Design review of a minibinder against a SnoaL-like protein

The target was a SnoaL-like domain-containing protein from Alphaproteobacteria. Its site comprised a largely aromatic pocket and the helices and loops around it. All structures and binding effects described here were computed, and none was measured.

Target sequence: MNTEDESAINRVVNLYGFAVDTQGWELFDQIFTEDVDADYSETSHWRDLATLKSDFAGYHDPFDGTQHTMMNHLVHVDSDKANALTYATWRLIRRGLAGGDFWEGTGWYDDVLVRTAKGWRISSRVCRIIWWGGNPLVNETVPGVKFQLPVNALREERLAGRVRYFDAISQ

Starting binder sequence: LDYNPEELSPDQKQAVYRIPMKEALAVSREHKRMMAEGAPGMTKAEVEALYERQKEAMRQKYPGHTHSPPI

The two are predicted to dock like this:
């Protein structure tokens, strides 16, 4: 058990939340590998950091505020690879919308990390929503794009073998 | 609908039907600039009406696609 690695990985995961909430997209270079595989759904799946940064920047540009709360950190380190499982709460604000300014969701990040010469980086991410409330139009930040808000049960995803953290701790 | 879903892998489906965020953002950024700075010969109501037409054009060009939010 390497407590220094676990602390470093938790800092990467926490930095992600603050990077998004400050729209500091350059900080993603400290968070992700250049070839990151980020799976948010069948139709929201990034396979490189440059495209991920561009799409995240566009989606977030119209927000009046966001808050990513990263929590319940679990980390399993195996040499130069690691798995992290993180709960999150997402709070999004866009003022002046019909139906209200506020959207809130909860879910998880299921991350695979690799040790690089510059520290730990997320190389693969699965993000899933458990629950949401408020005005779903808050998410409609990109003209012509419809955003789905499918919900997932962590129990069912684990039973289906789709939460990699649990596979990593099973021996 | 002109594609055969049985012939496309998940990666191919995403590539073929990925909405072009770059194009959509250009429309959104220009609208934001016009609302903040104004547009010659247009009221704010006319700028908003233009944006609604542009959104509809984008939906017609890329129908039926949905995304999960980049949270």
């Amino acid at each position: 058990m390497n407590t220094e690695d676990e602390s470093a990985i938790n800092r990467v995961v926490n930095l992600y939340g603050f990077a998004v909430d400050t729209q500091g997209w350059e900080l993603f270079d400290q968070i992700f590998t250049e070839d990151v595989d980020a799976d948010y759904s069948e139709t929201s799946h990034w396979r490189d950091l440059a495209t991920l940064k561009s799409d995240f920047a566009g989606y977030h540009d119209p927000f009046d505020g966001t808050q990513h709360t990263m929590m319940n950190h679990l980390v399993h380190v195996d040499s130069d690879k690691a798995n992290a499982l993180t709960y999150a709460t997402w709070r999004l604000i866009r003022r002046g919308l019909a139906g209200g300014d506020f959207w809130e969701g909860t879910g998880w990040y299921d991350d695979v990390l690799v040790r690089t010469a510059k520290g730990w980086r997320i190389s693969s991410r699965v993000c899933r929503i458990i629950w949401w409330g408020g005005n779903p139009l808050v998410n409609e930040t990109v003209p012509g794009v419809k955003f789905q808000l499918p919900v997932n049960a962590l129990r069912e995803e684990r039973l289906a073998g789709r939460v990699r953290y649990f596979d990593a701790i099973s021996q | 609908l002109d594609y055969n879903p049985e012939e496309l892998s998940p990666d191919q489906k995403q590539a073929v039907y990925r909405i072009p965020m770059k194009e959509a953002l250009a429309v959104s950024r220009e609208h934001k600039r016009m609302m903040a700075e104004g547009a010659p010969g247009m009221t704010k109501a006319e700028v908003e009406a233009l944006y609604e037409r542009q959104k509809e054009a984008m939906r017609q060009k890329y129908p039926g696609h949905t995304h999960s939010p980049p949270i």

The 71-residue binder began with its C-terminal tail in the pocket, ending against target W90 and I129. Its first helix ran past target H45, R47 and D55, and both its helices touched target P143. Each design was made from, and compared with, the best so far, called the reference.

1. I19L/P69K changed binder I19, a first-helix residue with no lasting target contact, and tail residue P69, which lay against target Y59, N139, F147 and L149. The pair was predicted to weaken binding and was dropped. No reliable pose emerged. A charged lysine may have suited proline's mostly nonpolar surroundings poorly, but neither mutation was tested alone.

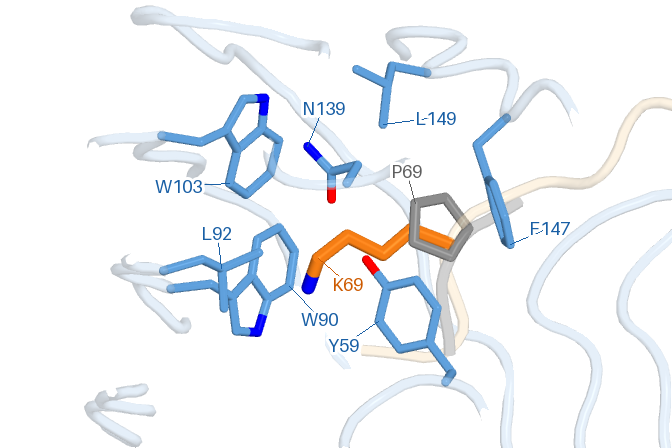
Binder P69K near target Y59, N139, F147 and L149, with the old side chain gray, the new one orange and target residues blue. Throughout, dashed lines are the polar contacts of just the one model drawn; a bond that most other predictions lack is treated as absent in the text.

2. I71L altered the binder's last residue, which touched target W90 and I129 and hydrogen-bonded through its backbone to target Y16, H68 and Y109. Predicted binding was essentially unchanged, and isoleucine stayed. Leucine kept the packing, added target W103 and traded the H68 bond for one to target Y40. The pocket apparently accepted either aliphatic shape.

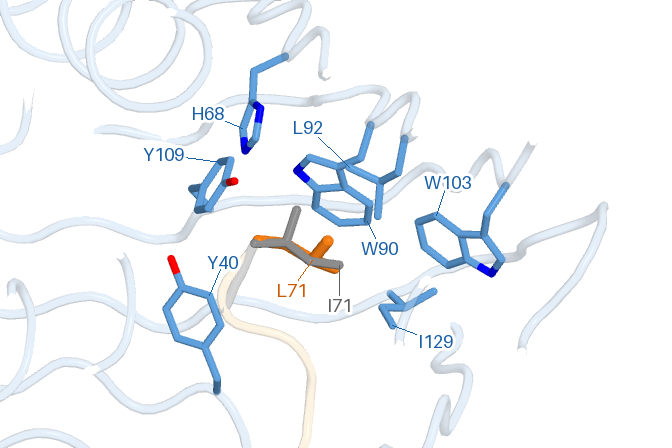
Binder I71L among target Y40, H68, W90, W103 and I129.

3. A24Y replaced a first-helix alanine that only grazed target V142 and P143. It was predicted to improve binding, and this design became the reference. The tyrosine rested against target D61, P62 and P143, probably covering surface that a methyl group could not reach.

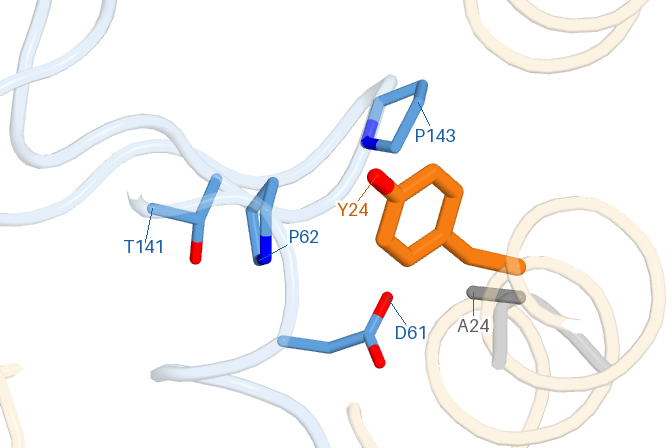
Binder A24Y near target D61, P62, T141 and P143, with the old binder overlaid on the new pose.

4. K32L/S68M changed binder K32, salt-bridged to target D61, and binder S68, which hydrogen-bonded to target S41 and, through its backbone, S44. The predicted effect was negative, so both were discarded. The binder could not be placed with confidence. Lost polar contacts or crowding by methionine were possible causes.

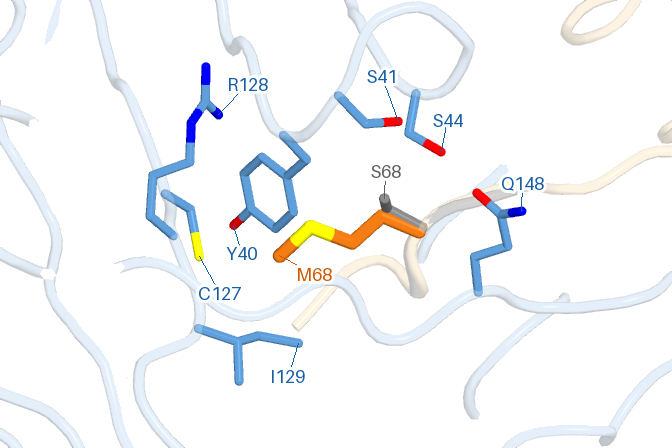
Binder S68M near target Y40, S41, S44 and Q148.

5. P20A/I71F replaced binder P20, which touched target V145, and binder I71, then against target Y40, W90 and I129. Together they were predicted to strengthen binding greatly, and both were kept. Alanine only brushed target V142, while phenylalanine retained the backbone bonds and met target W90, L92, W103, N139 and L149. Binder M21 also reached target Y59. Removing a helical proline or filling the pocket more fully could have helped, but their contributions were not separated.

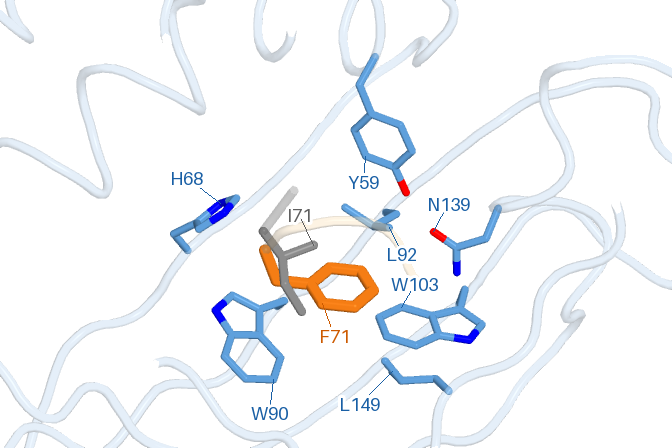
Binder I71F among target W90, L92, W103, N139 and L149.

6. M21S shortened a first-helix side chain that lay across target D55, G58, Y59 and V142. This was predicted to impair binding, and the reference stood. Serine made only glancing contact with target G58 and V142, suggesting that it was too small to span the space between the target's helix and loop.

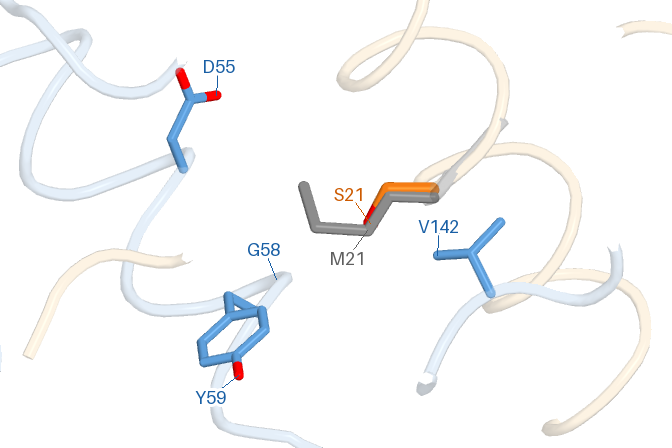
Binder M21S beside target D55, G58, Y59 and V142.

7. Q14R replaced a first-helix glutamine that touched target T43 and S44 and hydrogen-bonded to the backbone of target H45. The predicted effect was strongly negative, and glutamine was retained. Arginine bonded instead to the backbone of target E42 and sat close to target R47, which lost its salt bridge to binder D11. Charge repulsion probably compounded the loss of glutamine's contacts.

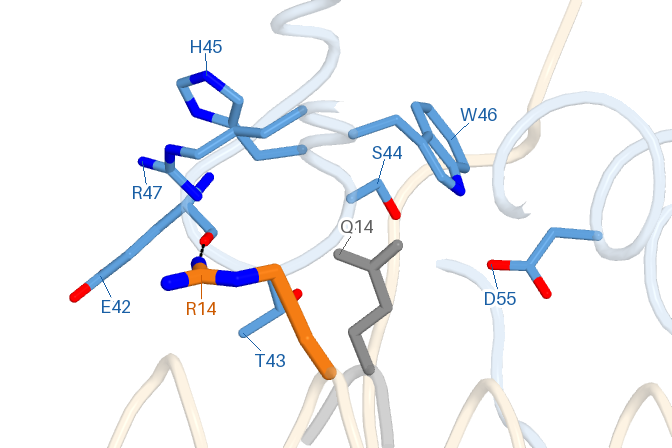
Binder Q14R near target E42, T43, H45 and R47.

8. M21I/R59L changed binder M21, against target D55, G58, Y59 and V142, and second-helix R59, against target P143 and G144. The combination was predicted to weaken binding and was set aside. Isoleucine no longer reached target D55, nor leucine target G144. Shorter reach at either position might have been responsible.

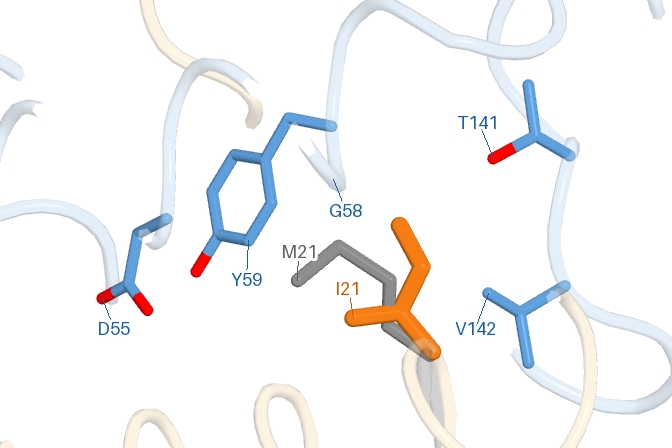
Binder M21I beside target D55, G58, Y59 and V142.

9. R29K exchanged a first-helix arginine that only skimmed target D61. The predicted effect was neutral, leaving the reference in place. Lysine found no consistent partner, as might be expected at the edge of an interface.

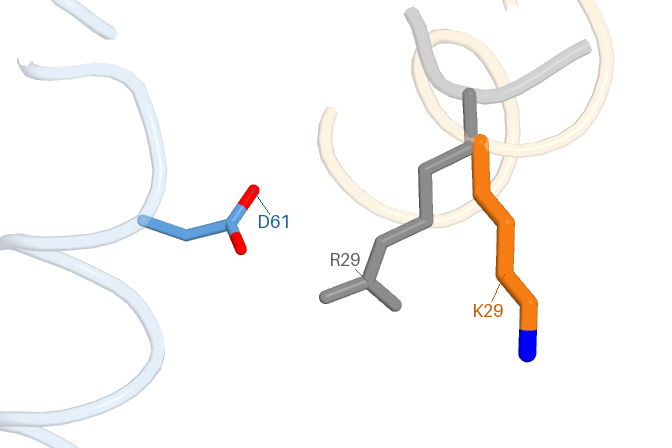
Binder R29K with target D61.

10. P63A altered a loop proline just after the binder's second helix, with no persistent target contact. The mutation was predicted to strengthen binding and was carried forward. Alanine itself scarcely met target G144, but neighboring binder Y62 settled against target G144 and V145. A less constrained backbone may have allowed that fit.

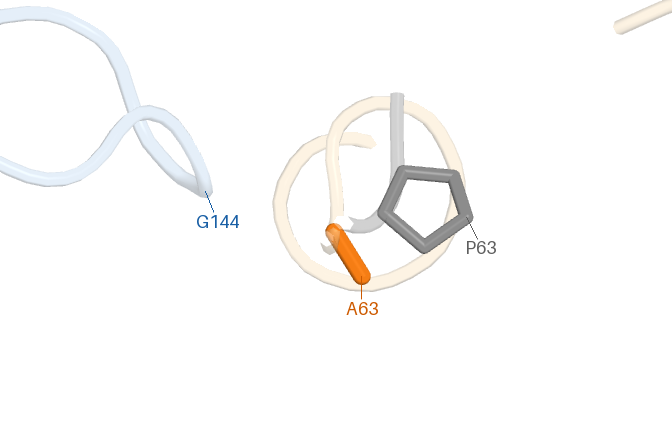
Binder P63A with target G144.

11. D11E lengthened the first-helix acid that formed a salt bridge with target R47. Predicted binding stayed about level, and aspartate remained. Glutamate held no stable target contact, which suggested that the bridge contributed little.

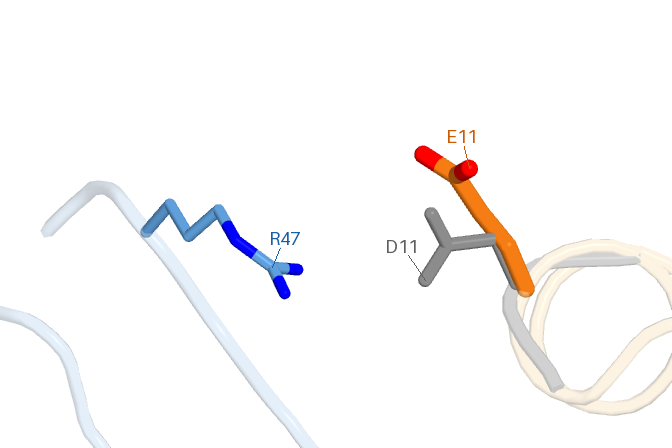
Binder D11E with target R47.

12. Q14V changed the binder glutamine that contacted target T43, S44 and the H45 backbone. It was predicted to impair binding and was not kept. Valine touched only target T43; binder D11 also lost target R47, and binder M21 lost target Y59. Like arginine, valine gave up the bond to target H45, a plausible shared cause.

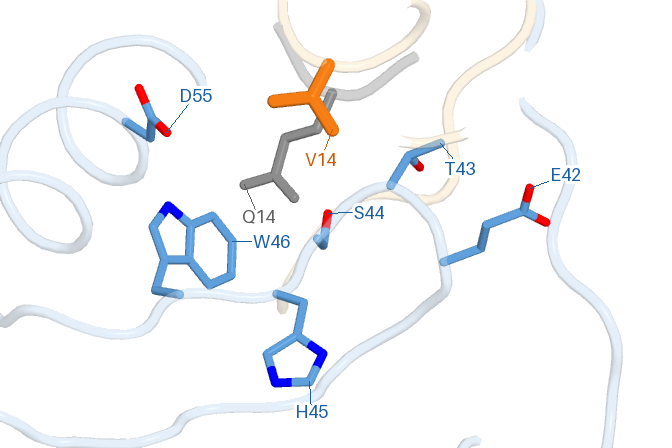
Binder Q14V near target T43, S44 and H45.

13. P10Y/F71L replaced first-helix P10, against target E42, and binder F71, among target W90, L92, W103, I129, N139 and L149. The pair was predicted to weaken binding sharply and was rejected. Leucine lost target L92, N139 and L149. Tyrosine touched target E42, T43 and H45 and bonded to the H45 backbone, while binder K13 and Q14 lost their packing in that region. Either displacement by tyrosine or a less complete pocket fit could have contributed.

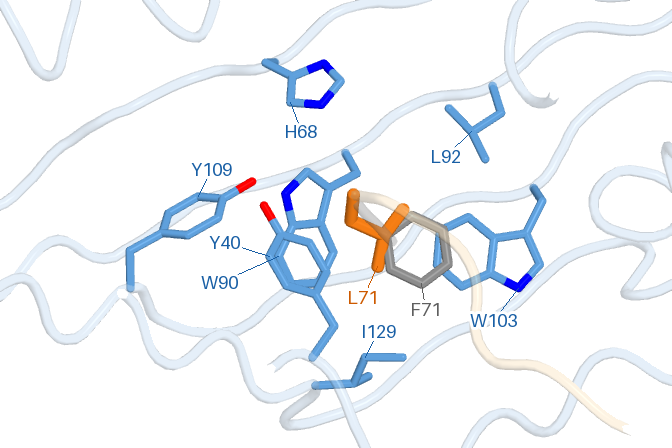
Binder F71L among target W90, L92, W103 and I129.

14. P5Y changed a proline in the binder's N-terminal loop that had no regular contact with the target. The predicted effect was positive, making this the new reference. Tyrosine had no such contact either. Distant binder H67 gained packing against target Y59, but the contacts offered no clear explanation.

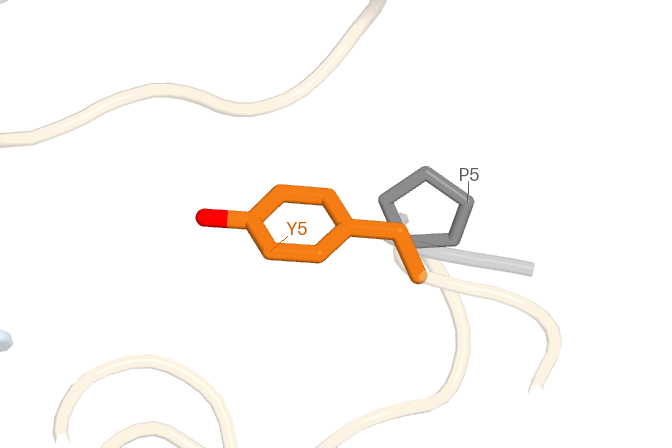
Binder P5Y, with no target residue near enough to be drawn.

15. F71Q put an amide in place of the binder ring that touched target W90, L92, W103, I129, N139 and L149. Little change in binding was predicted, and phenylalanine stayed. Glutamine packed only against target W90, W103 and I129, but kept the backbone bonds to target Y16, H68 and Y109. The ring therefore seemed dispensable, a reason not to attribute the outcomes of designs 5 and 13 to this position alone.

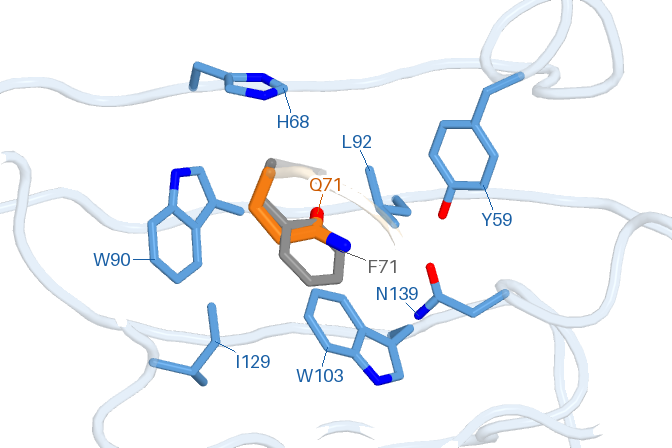
Binder F71Q among target H68, W90, W103 and I129.

Design 14 was the best overall. It carried P5Y/P20A/A24Y/P63A/I71F, which together were predicted to improve binding greatly over the start.

Final binder sequence: LDYNYEELSPDQKQAVYRIAMKEYLAVSREHKRMMAEGAPGMTKAEVEALYERQKEAMRQKYAGHTHSPPF

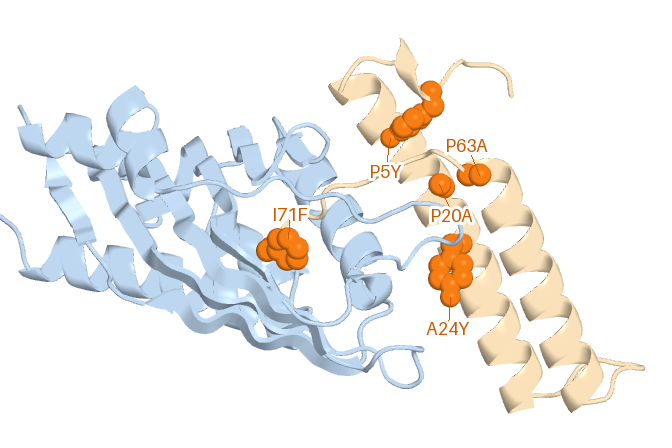
The final complex, with the target pale blue, the binder pale orange and side chains that differ from the start as orange spheres.

The predictions favored a binder tail seated in the pocket, with the backbone of residue 71 bonded to target Y16, H68 and Y109. Its side chain had some latitude: leucine matched isoleucine, and glutamine matched phenylalanine. Binder P69 and P70 lay against target aromatics, while the backbones of binder H65 and H67 paired with the target loop around K146.

On the first helix, the predictions favored glutamine at 14 for the target H45 backbone, a long nonpolar methionine at 21 between target Y59 and V142, and tyrosine at 24 against target P143. Replacing binder prolines 5 and 63, and possibly 20, appeared to help indirectly, and positions 11 and 29 tolerated conservative changes. The predictions argued against arginine or valine at binder position 14 and serine at 21. I19L/P69K, K32L/S68M, M21I/R59L and P10Y/F71L were also disfavored, though only as pairs.